# Mutating a helical minibinder against a Niameybacter stalk domain-containing protein

The surface covered by the binder was mostly β-strand and adjoining loop, a mixture of charged, polar and hydrophobic side chains on a stalk domain-containing protein from Niameybacter sp. The binder was a 70-residue design with two helices joined by a loop.

Target sequence: DFVKVGTKNTEDLPNAAAAKEIVLTVGSKEYTVNKEAKTADAAAYIDANNRTMVPVKFIAEEFGKLDFGTVNGVGTVTVFKDGAVLQFQNGSNIMNKNGIAIPMDTAVVIKDGRTYVPFKYVADGLGIGFSFDPATKSITFTNQVK

Starting binder sequence: SYSAAERRQIRIERIQQQIQQTLQQIQAIAEEPDDEDGGRNSARGRRERRRLYRNHLNYLRRQLRAVLAQ

This is the structural model for those sequences.
């Protein structure tokens, strides 16, 4: 919405470009963007390693830009934000950030046609804030980190 | 262990490798077949995708210039 409309993009004046909050709940396709209710086609889940796995699209499209392609025959998701580039390849436990391999404690998974990543690595890689509420199993992402 | 000059050279080589990879992605997208319905691989869609990589290429070139100026 805020980053790809025919109106102005993410600049210093529009509220959506300057401040963005996403709240999602494990196991639910319902989420919010700046408290506005939305429905997704995929839900976050907790994997066998007890890691919370999030469709990379949730984070990438709201805070940056993404491309799905292939590198060396392997399906690759590329995420762009503020000069940072993250790359994730199916089945790999490596997050490439700006050409530097960063090992993750779980692997990228394709599930039901969606690329899932451990959310903490993606949030850290993009410089966005996050918090987890264990009572509700909700994850909050924000570009207002202070 | 690597000296400061060796660490700088390694960083230069990493940036140069990233530039080549980014250029390769731009070329690969340009060669993808057209999509009739105006989707992601339409001419407009491919142009928008390439722009992401061109923006990153510009960032990498700035980083390279900064390292070379040290």
């Amino acid at each position: 919405d805020f980053v790809k409309v025919g109106t102005k993009n993410t600049e210093d004046l529009p509220n959506a470009a300057a401040a963005k909050e996403i709240v999602l709940t494990v196991g639910s396709k319902e989420y919010t963007v700046n408290k506005e209710a939305k429905t997704a086609d995929a839900a976050a889940y907790i994997d066998a390693n007890n890691r919370t796995m999030v469709p990379v699209k949730f984070i990438a499209e709201e805070f940056g830009k993404l491309d799905f392609g292939t590198v060396n025959g392997v399906g690759t998701v590329t995420v762009f934000k503020d000069g940072a580039v993250l790359q994730f390849q199916n089945g790999s436990n490596i997050m490439n950030k700006n050409g530097i391999a960063i090992p993750m404690d779980t692997a990228v998974v394709i599930k039901d046609g969606r690329t899932y990543v451990p959310f903490k690595y993606v949030a850290d890689g993009l410089g966005i804030g996050f918090s987890f509420d264990p009572a509700t199993k909700s994850i909050t992402f924000t570009n207002q980190v202070k | 262990s690597y000296s400061a000059a060796e660490r700088r050279q390694i960083r230069i080589e990493r940036i140069q490798q990233q530039i080549q990879q980014t250029l390769q992605q731009i070329q690969a997208i340009a060669e993808e077949p057209d999509d009739e319905d105006g989707g992601r691989n339409s001419a407009r869609g491919r142009r928008e995708r390439r722009r992401l990589y061109r923006n990153h290429l510009n960032y990498l070139r700035r980083q390279l210039r900064a390292v070379l100026a040290q």

Every binding outcome here came from a predicted interface, and the structures too were computed rather than measured. Each variant was built on and compared with the incumbent, the best design up to that point. All mutations were in the binder.

## L52->H and Y59->F

With L52->H and Y59->F, both in helix 2, the binder was expected to bind less tightly. L52 had rested against the target's K65 and F80, and Y59 against its G83. The variant could not be placed reliably. A polar imidazole may have suited that greasy contact poorly, but the loss of the tyrosine hydroxyl could also have mattered.

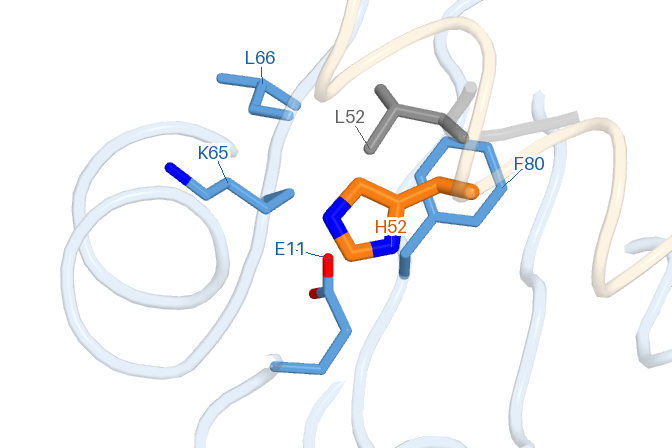
L52->H near target E11, K65, L66 and F80, with the old side chain in gray, the new one in orange and target residues in blue. Here and below, any dashes link polar atoms that lie close in one sampled model; the text goes by what most predictions agree on, which may be fewer bonds.

## Q25->K

The Q25->K variant was essentially unchanged in predicted binding. In helix 1, Q25 had only grazed the target's T70 and V71, whereas lysine formed a salt bridge with its D67. The binder shifted, bringing Y59 against target N98 but losing packing from Q18 to N98, H56 to F80 and Y59 to G83. Gains and losses may have cancelled, and the starting design stayed.

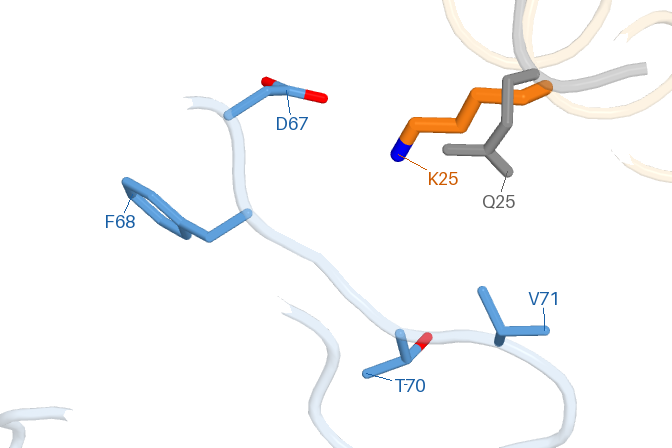
Q25->K with target D67, F68, T70 and V71.

## Q18->L and E36->P

As a result of Q18->L and E36->P, predicted affinity was gained. In helix 1, Q18 had hydrogen-bonded to the backbone of target N98 and lain against N98 and G99; leucine kept only the G99 contact. Loop position 36 had no stable partner before or after.

The binder resettled, with Q21 and Q25 against target V71 and Q25 hydrogen-bonded to Q87, while H56 left F80 and Y59 left G83. Leucine may suit the exposed backbone at a glycine, and proline may stiffen the loop, but their contributions could not be separated. Both were carried forward.

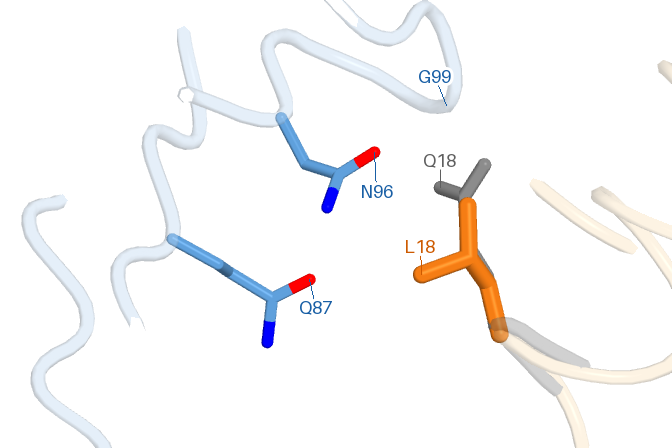
Q18->L with target Q87, N96 and G99, the old binder superimposed on the new pose.

## Q24->R

The predicted affinity conferred by Q24->R trailed that of the incumbent. Q24, in helix 1, had brushed the target's V71 and N72, but arginine found no lasting partner. The binder moved: R14 met target I100, H56 regained F80, L18 traded G99 for N98, and Q21 and Q25 both left V71. Losing that grip on V71 may have been the cost.

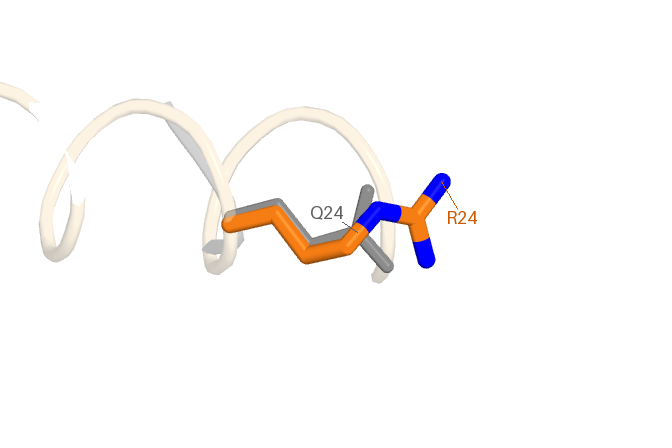
Q24->R, with the old binder superimposed on the new pose and no target residue near enough to draw.

## L18->Q and R40->P

The binder with L18->Q and R40->P was predicted to underperform the incumbent badly, and its placement was uncertain. L18 had covered target G99. R40, in the loop, had formed a salt bridge with target D67, lain against F68 and hydrogen-bonded to its backbone. Since glutamine at 18 had been tolerated in the starting design, the proline was the likelier culprit, though it was not tested alone.

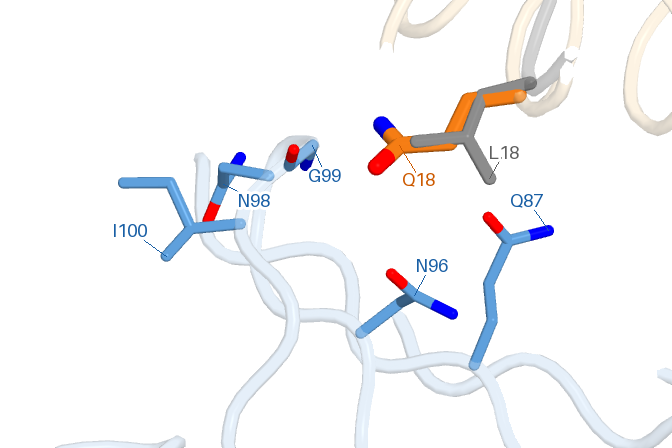
L18->Q with target Q87, N96, N98, G99 and I100, the variant overlaid on the earlier pose.

## R14->L and Q24->N

With R14->L and Q24->N, both in helix 1, the binder was expected to bind far less tightly. R14 had leaned on the target's A101, and Q24 had skimmed V71 and N72. No dependable model of the complex emerged. Both side chains became shorter and one lost its charge, but such light contacts did not explain so large a drop.

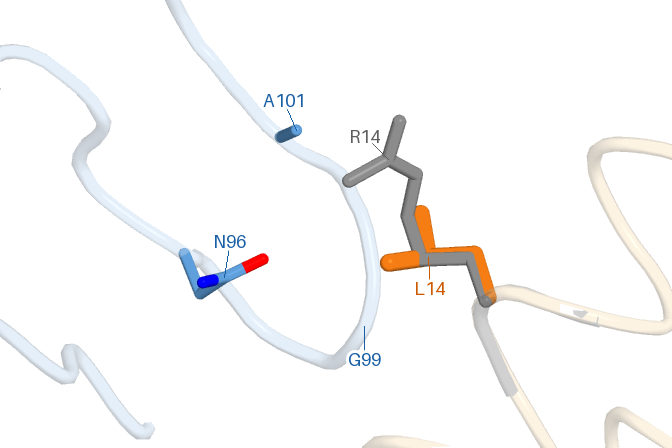
R14->L with target N96, G99 and A101, the variant overlaid on the earlier pose.

## Y53->T

The Y53->T variant was severely impaired in predicted binding. From helix 2, Y53 had laid its ring against the target's D67, T78 and F80 and hydrogen-bonded to D67. With threonine, the binder had no well-defined position. Threonine retains a hydroxyl, but presumably could neither carry it as far nor cover the same surface.

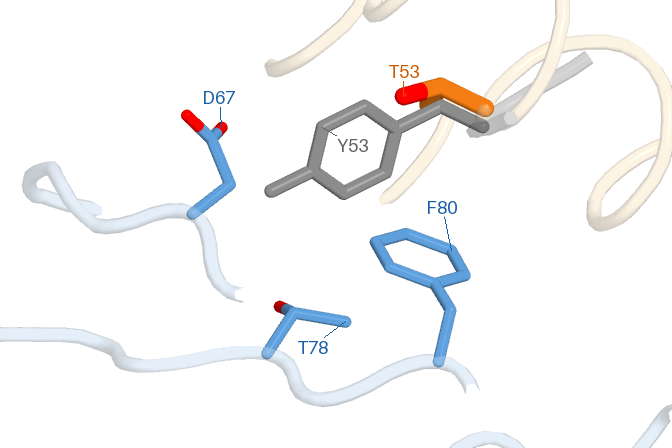
Y53->T with target D67, T78 and F80, the variant overlaid on the earlier pose.

## L60->N

As a result of L60->N, a great deal of predicted affinity was lost, along with any reliable placement. L60, in helix 2, had made only glancing contact with target G99, too little to account for this. The leucine may have helped hold the binder's helices together, a job for which a small, polar asparagine is poorly suited.

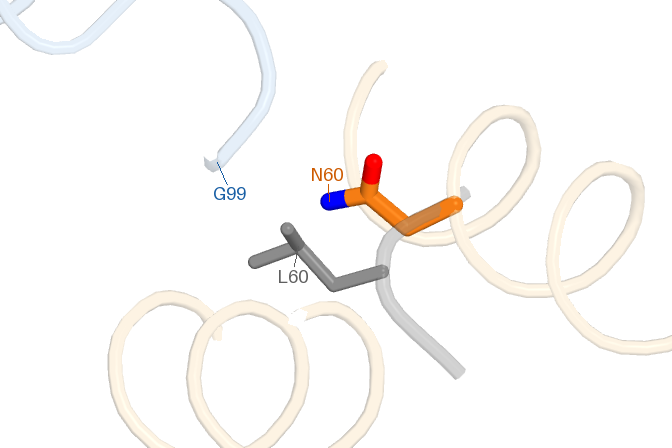
L60->N beside target G99.

## Q25->S and Y53->N

The predicted affinity conferred by Q25->S and Y53->N fell far below the incumbent's. Q25 had touched target V71 and hydrogen-bonded to T78 and Q87, while Y53 had spanned D67, T78 and F80. The shorter polar replacements gave no convincing complex. Losing the tyrosine might have sufficed, as it had with threonine, so this said little about serine.

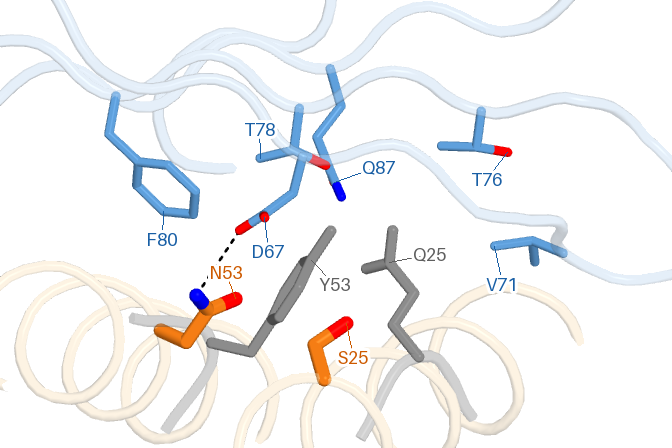
Q25->S and Y53->N with target D67, V71, T76, T78, F80 and Q87.

## Q25->Y and R40->N

The binder with Q25->Y and R40->N was predicted to underperform the incumbent. Tyrosine kept the contact with target V71 and the hydrogen bond to Q87, and also leaned on Q87, but lost the bond to T78. Asparagine preserved the hydrogen bond to the F68 backbone, without arginine's packing there or its salt bridge to D67.

In the shifted complex, binder E32 touched and hydrogen-bonded to target T70, L18 moved from G99 to N98, Q21 left V71, and Y59 stopped lying against N98. The lost charge pair was a plausible cause, but either mutation could have contributed.

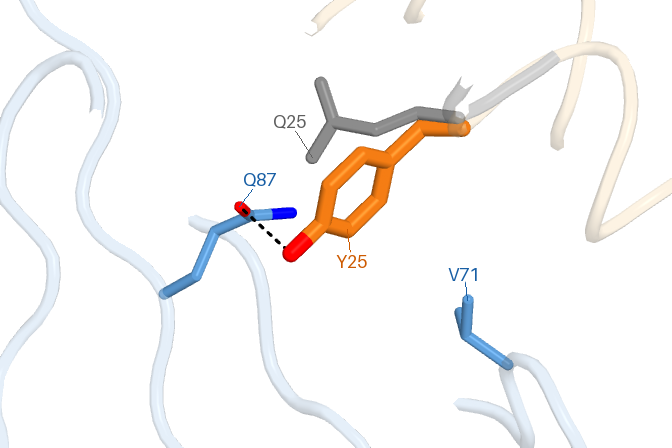
Q25->Y with target V71 and Q87, the old binder superimposed on the new pose.

## Y53->A

With Y53->A, the binder was expected to bind much less tightly. A methyl group could replace neither the ring's coverage of target D67, T78 and F80 nor the hydrogen bond to D67, and the binder's position became uncertain. Together with the threonine result, this suggested that the site needed tyrosine's size and reach.

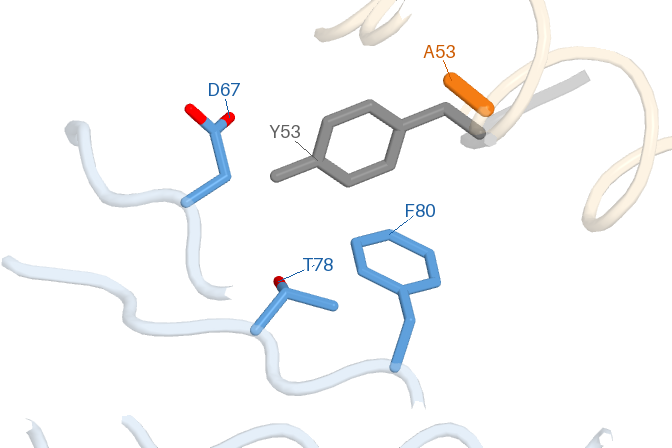
Y53->A with target D67, T78 and F80, the variant overlaid on the earlier pose.

## R40->M and Y59->W

The variant carrying R40->M and Y59->W was heavily impaired in predicted binding and could not be docked with confidence. Methionine is long but lacks the charged group with which R40 had engaged target D67 and the F68 backbone. Y59 had sat against target N98 and hydrogen-bonded to its backbone, an arrangement that a bulkier indole may have disturbed. Either change could have been responsible.

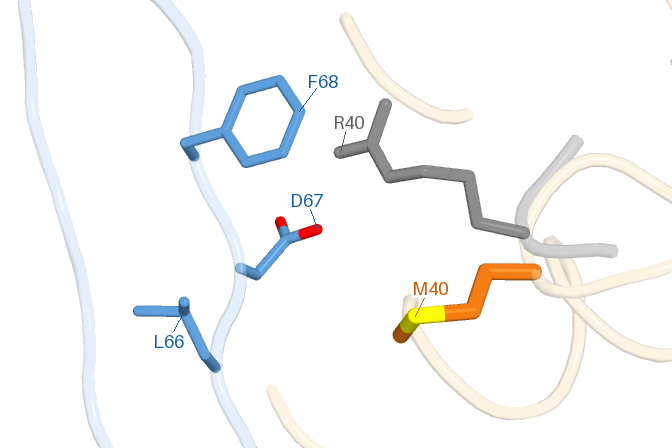
R40->M with target L66, D67 and F68, the variant overlaid on the earlier pose.

## Q21->D and Q25->K

As a result of Q21->D and Q25->K, predicted affinity was neither appreciably gained nor lost. Aspartate kept the helix 1 contact that Q21 had made with target V71 and added a hydrogen bond to N72. Lysine again paired with D67, giving up glutamine's contacts with V71, T78 and Q87. It looked like an even exchange, and neither mutation was kept.

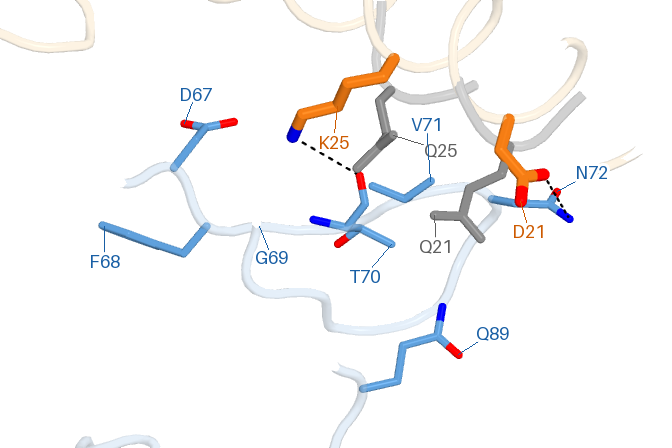
Q21->D and Q25->K with target D67, F68, G69, T70, V71, N72 and Q89.

## Q21->Y and H56->V

The predicted affinity conferred by Q21->Y and H56->V lagged far behind the incumbent's. Q21 had rested on target V71, and H56, in helix 2, on V85. The variant had no trustworthy placement. Tyrosine may have crowded the first site, or valine, which is short and a weak helix former, may have served the second poorly.

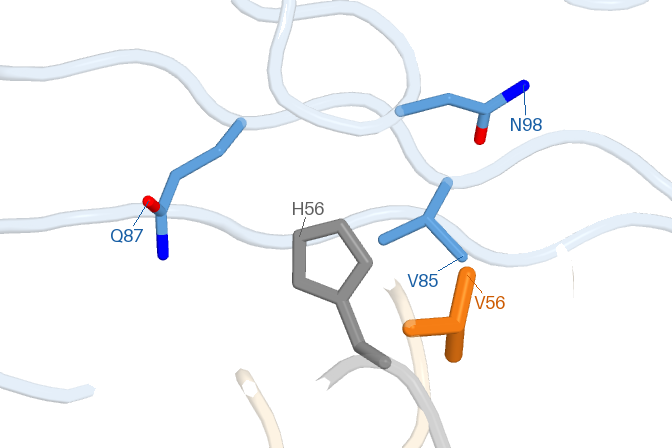
H56->V with target V85, Q87 and N98.

## L52->V

The binder with L52->V was predicted to underperform the incumbent by a wide margin, with no clear binding position. Leucine had reached from helix 2 to the target's K65 and F80. Valine is also hydrophobic, but shorter and branched next to the backbone. Shape therefore seemed to matter as well as greasiness, which also fitted the earlier histidine variant.

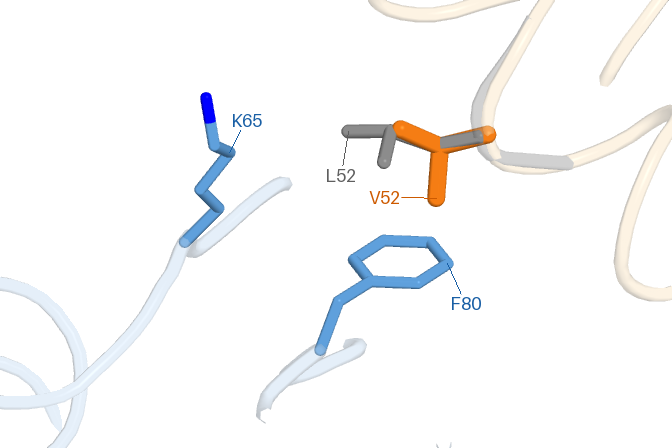
L52->V with target K65 and F80, the variant overlaid on the earlier pose.

## R40->I

With R40->I, the binder was expected to bind far less tightly. Arginine's salt bridge to target D67, its packing against F68 and its hydrogen bond to the F68 backbone all disappeared. Isoleucine made no lasting contact, and the binder shifted. This single mutation suggested that the loop needed a polar anchor in this design, and that losing R40 could have contributed in the proline, asparagine and methionine variants.

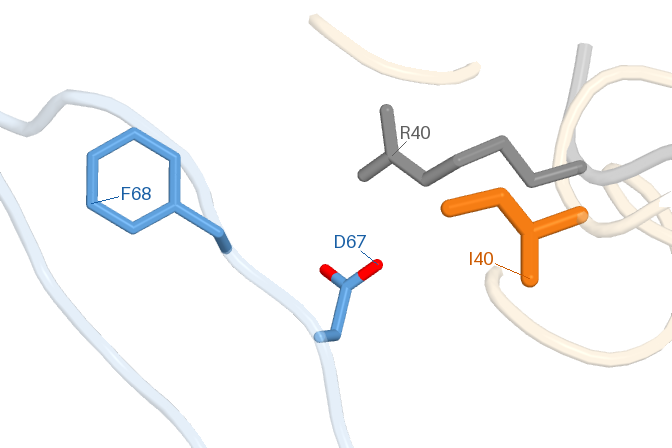
R40->I with target D67 and F68.

## Q25->R

The Q25->R variant was greatly improved in predicted binding. Arginine gave up glutamine's hydrogen bonds to target T78 and Q87, but formed a salt bridge with D67 while lying along G69 and V71. Lysine had twice made that salt bridge without benefit, so the difference probably lay in arginine's ability to pair and pack at once.

Elsewhere, binder Q24 gained a hydrogen bond to target N72, and E48 met K65. The gain came even though binder E32 approached the like-charged D67 and R40 released both D67 and the F68 backbone. R25 seemed to have taken over part of R40's job, and this variant became the incumbent.

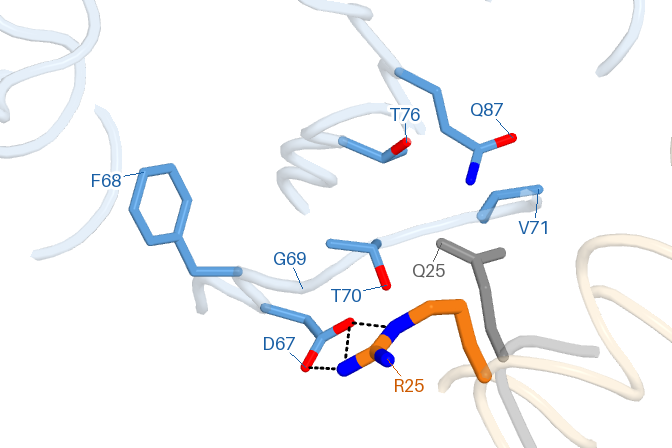
Q25->R with target D67, F68, G69, T70, V71, T76 and Q87.

## G45->F

As a result of G45->F, predicted affinity was lost. Neither residue at this helix 2 position made steady contact with the target. Binder R49 stopped packing against target D67, although E32 also moved away from that like charge. The bulky ring may have perturbed the binder itself, but the contacts offered no clear explanation.

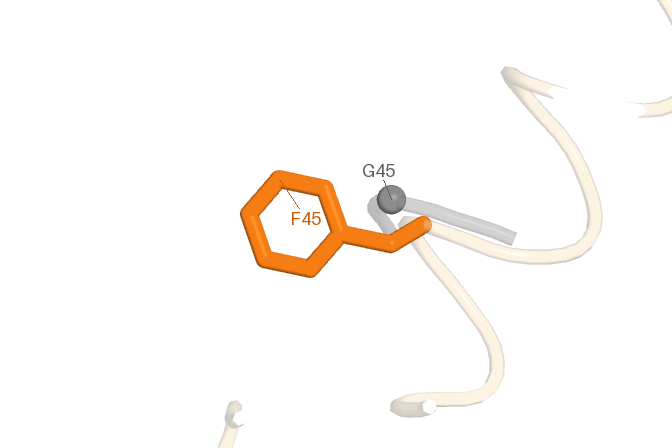
G45->F, with no target residue near enough to draw.

## R25->E and Y53->A

The predicted affinity conferred by R25->E and Y53->A fell far short of the incumbent's, and no credible complex was found. R25 had paired with target D67 and lain along G69 and V71; Y53 had covered D67, T78 and F80 and hydrogen-bonded to D67 and T78. Glutamate would be expected to repel D67, but Y53->A had already been very damaging alone, so the charge reversal's share was unknown.

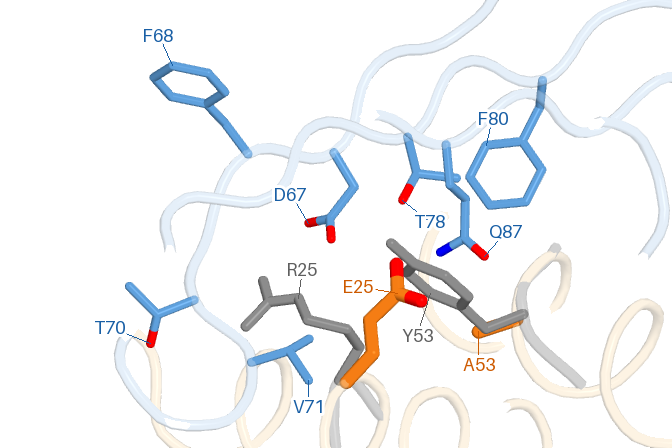
R25->E and Y53->A with target D67, F68, T70, V71, T78, F80 and Q87, the variant overlaid on the earlier pose.

## What this target wants from a binder

The best design carried Q18->L, Q25->R and E36->P. It had a confidently modelled interface and was predicted to bind far more tightly than the starting design.

Final binder sequence: SYSAAERRQIRIERIQQLIQQTLQRIQAIAEEPDDPDGGRNSARGRRERRRLYRNHLNYLRRQLRAVLAQ

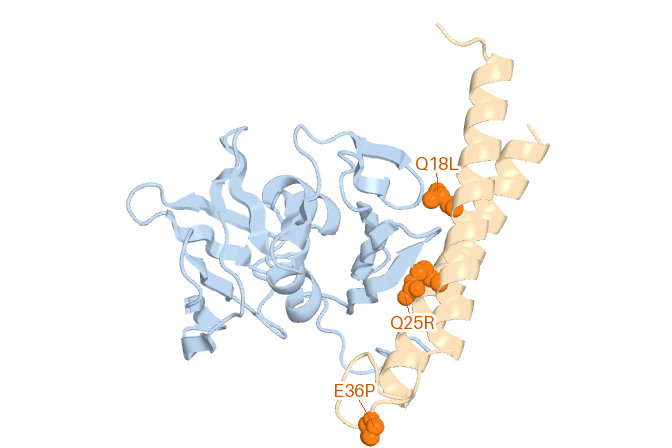
The whole final complex, with the target in pale blue, the binder in pale orange and side chains that differ from the start as orange spheres.

The predictions favored surrounding the target's D67 with complementary groups: salt bridges from binder R25 and R49, and a hydrogen bond from Y53. At 25, they preferred arginine, which also covered target G69 and V71. At the neighbouring F80 patch, they favored tyrosine at binder position 53 and leucine at 52, with E48 pairing with target K65. Arginine at 40 mattered while it held D67; its final salt bridge, to target E61, was never tested.

Around this centre, binder L18 lay against target N96 and G99, H56 against V85 and N98, and Q21 against V71. Hydrogen bonds ran from binder Q24 to target N72, and from Y59 and R11 to the backbones of N98 and G99, respectively. The individual importance of these contacts was less certain.

The predictions argued against shortening binder positions 52 or 53, putting a hydrophobe at 40 while it anchored the loop, and introducing arginine at 24. They also favored keeping leucine at 60 and avoiding a bulky ring at 45, even though those positions made little or no contact with the target.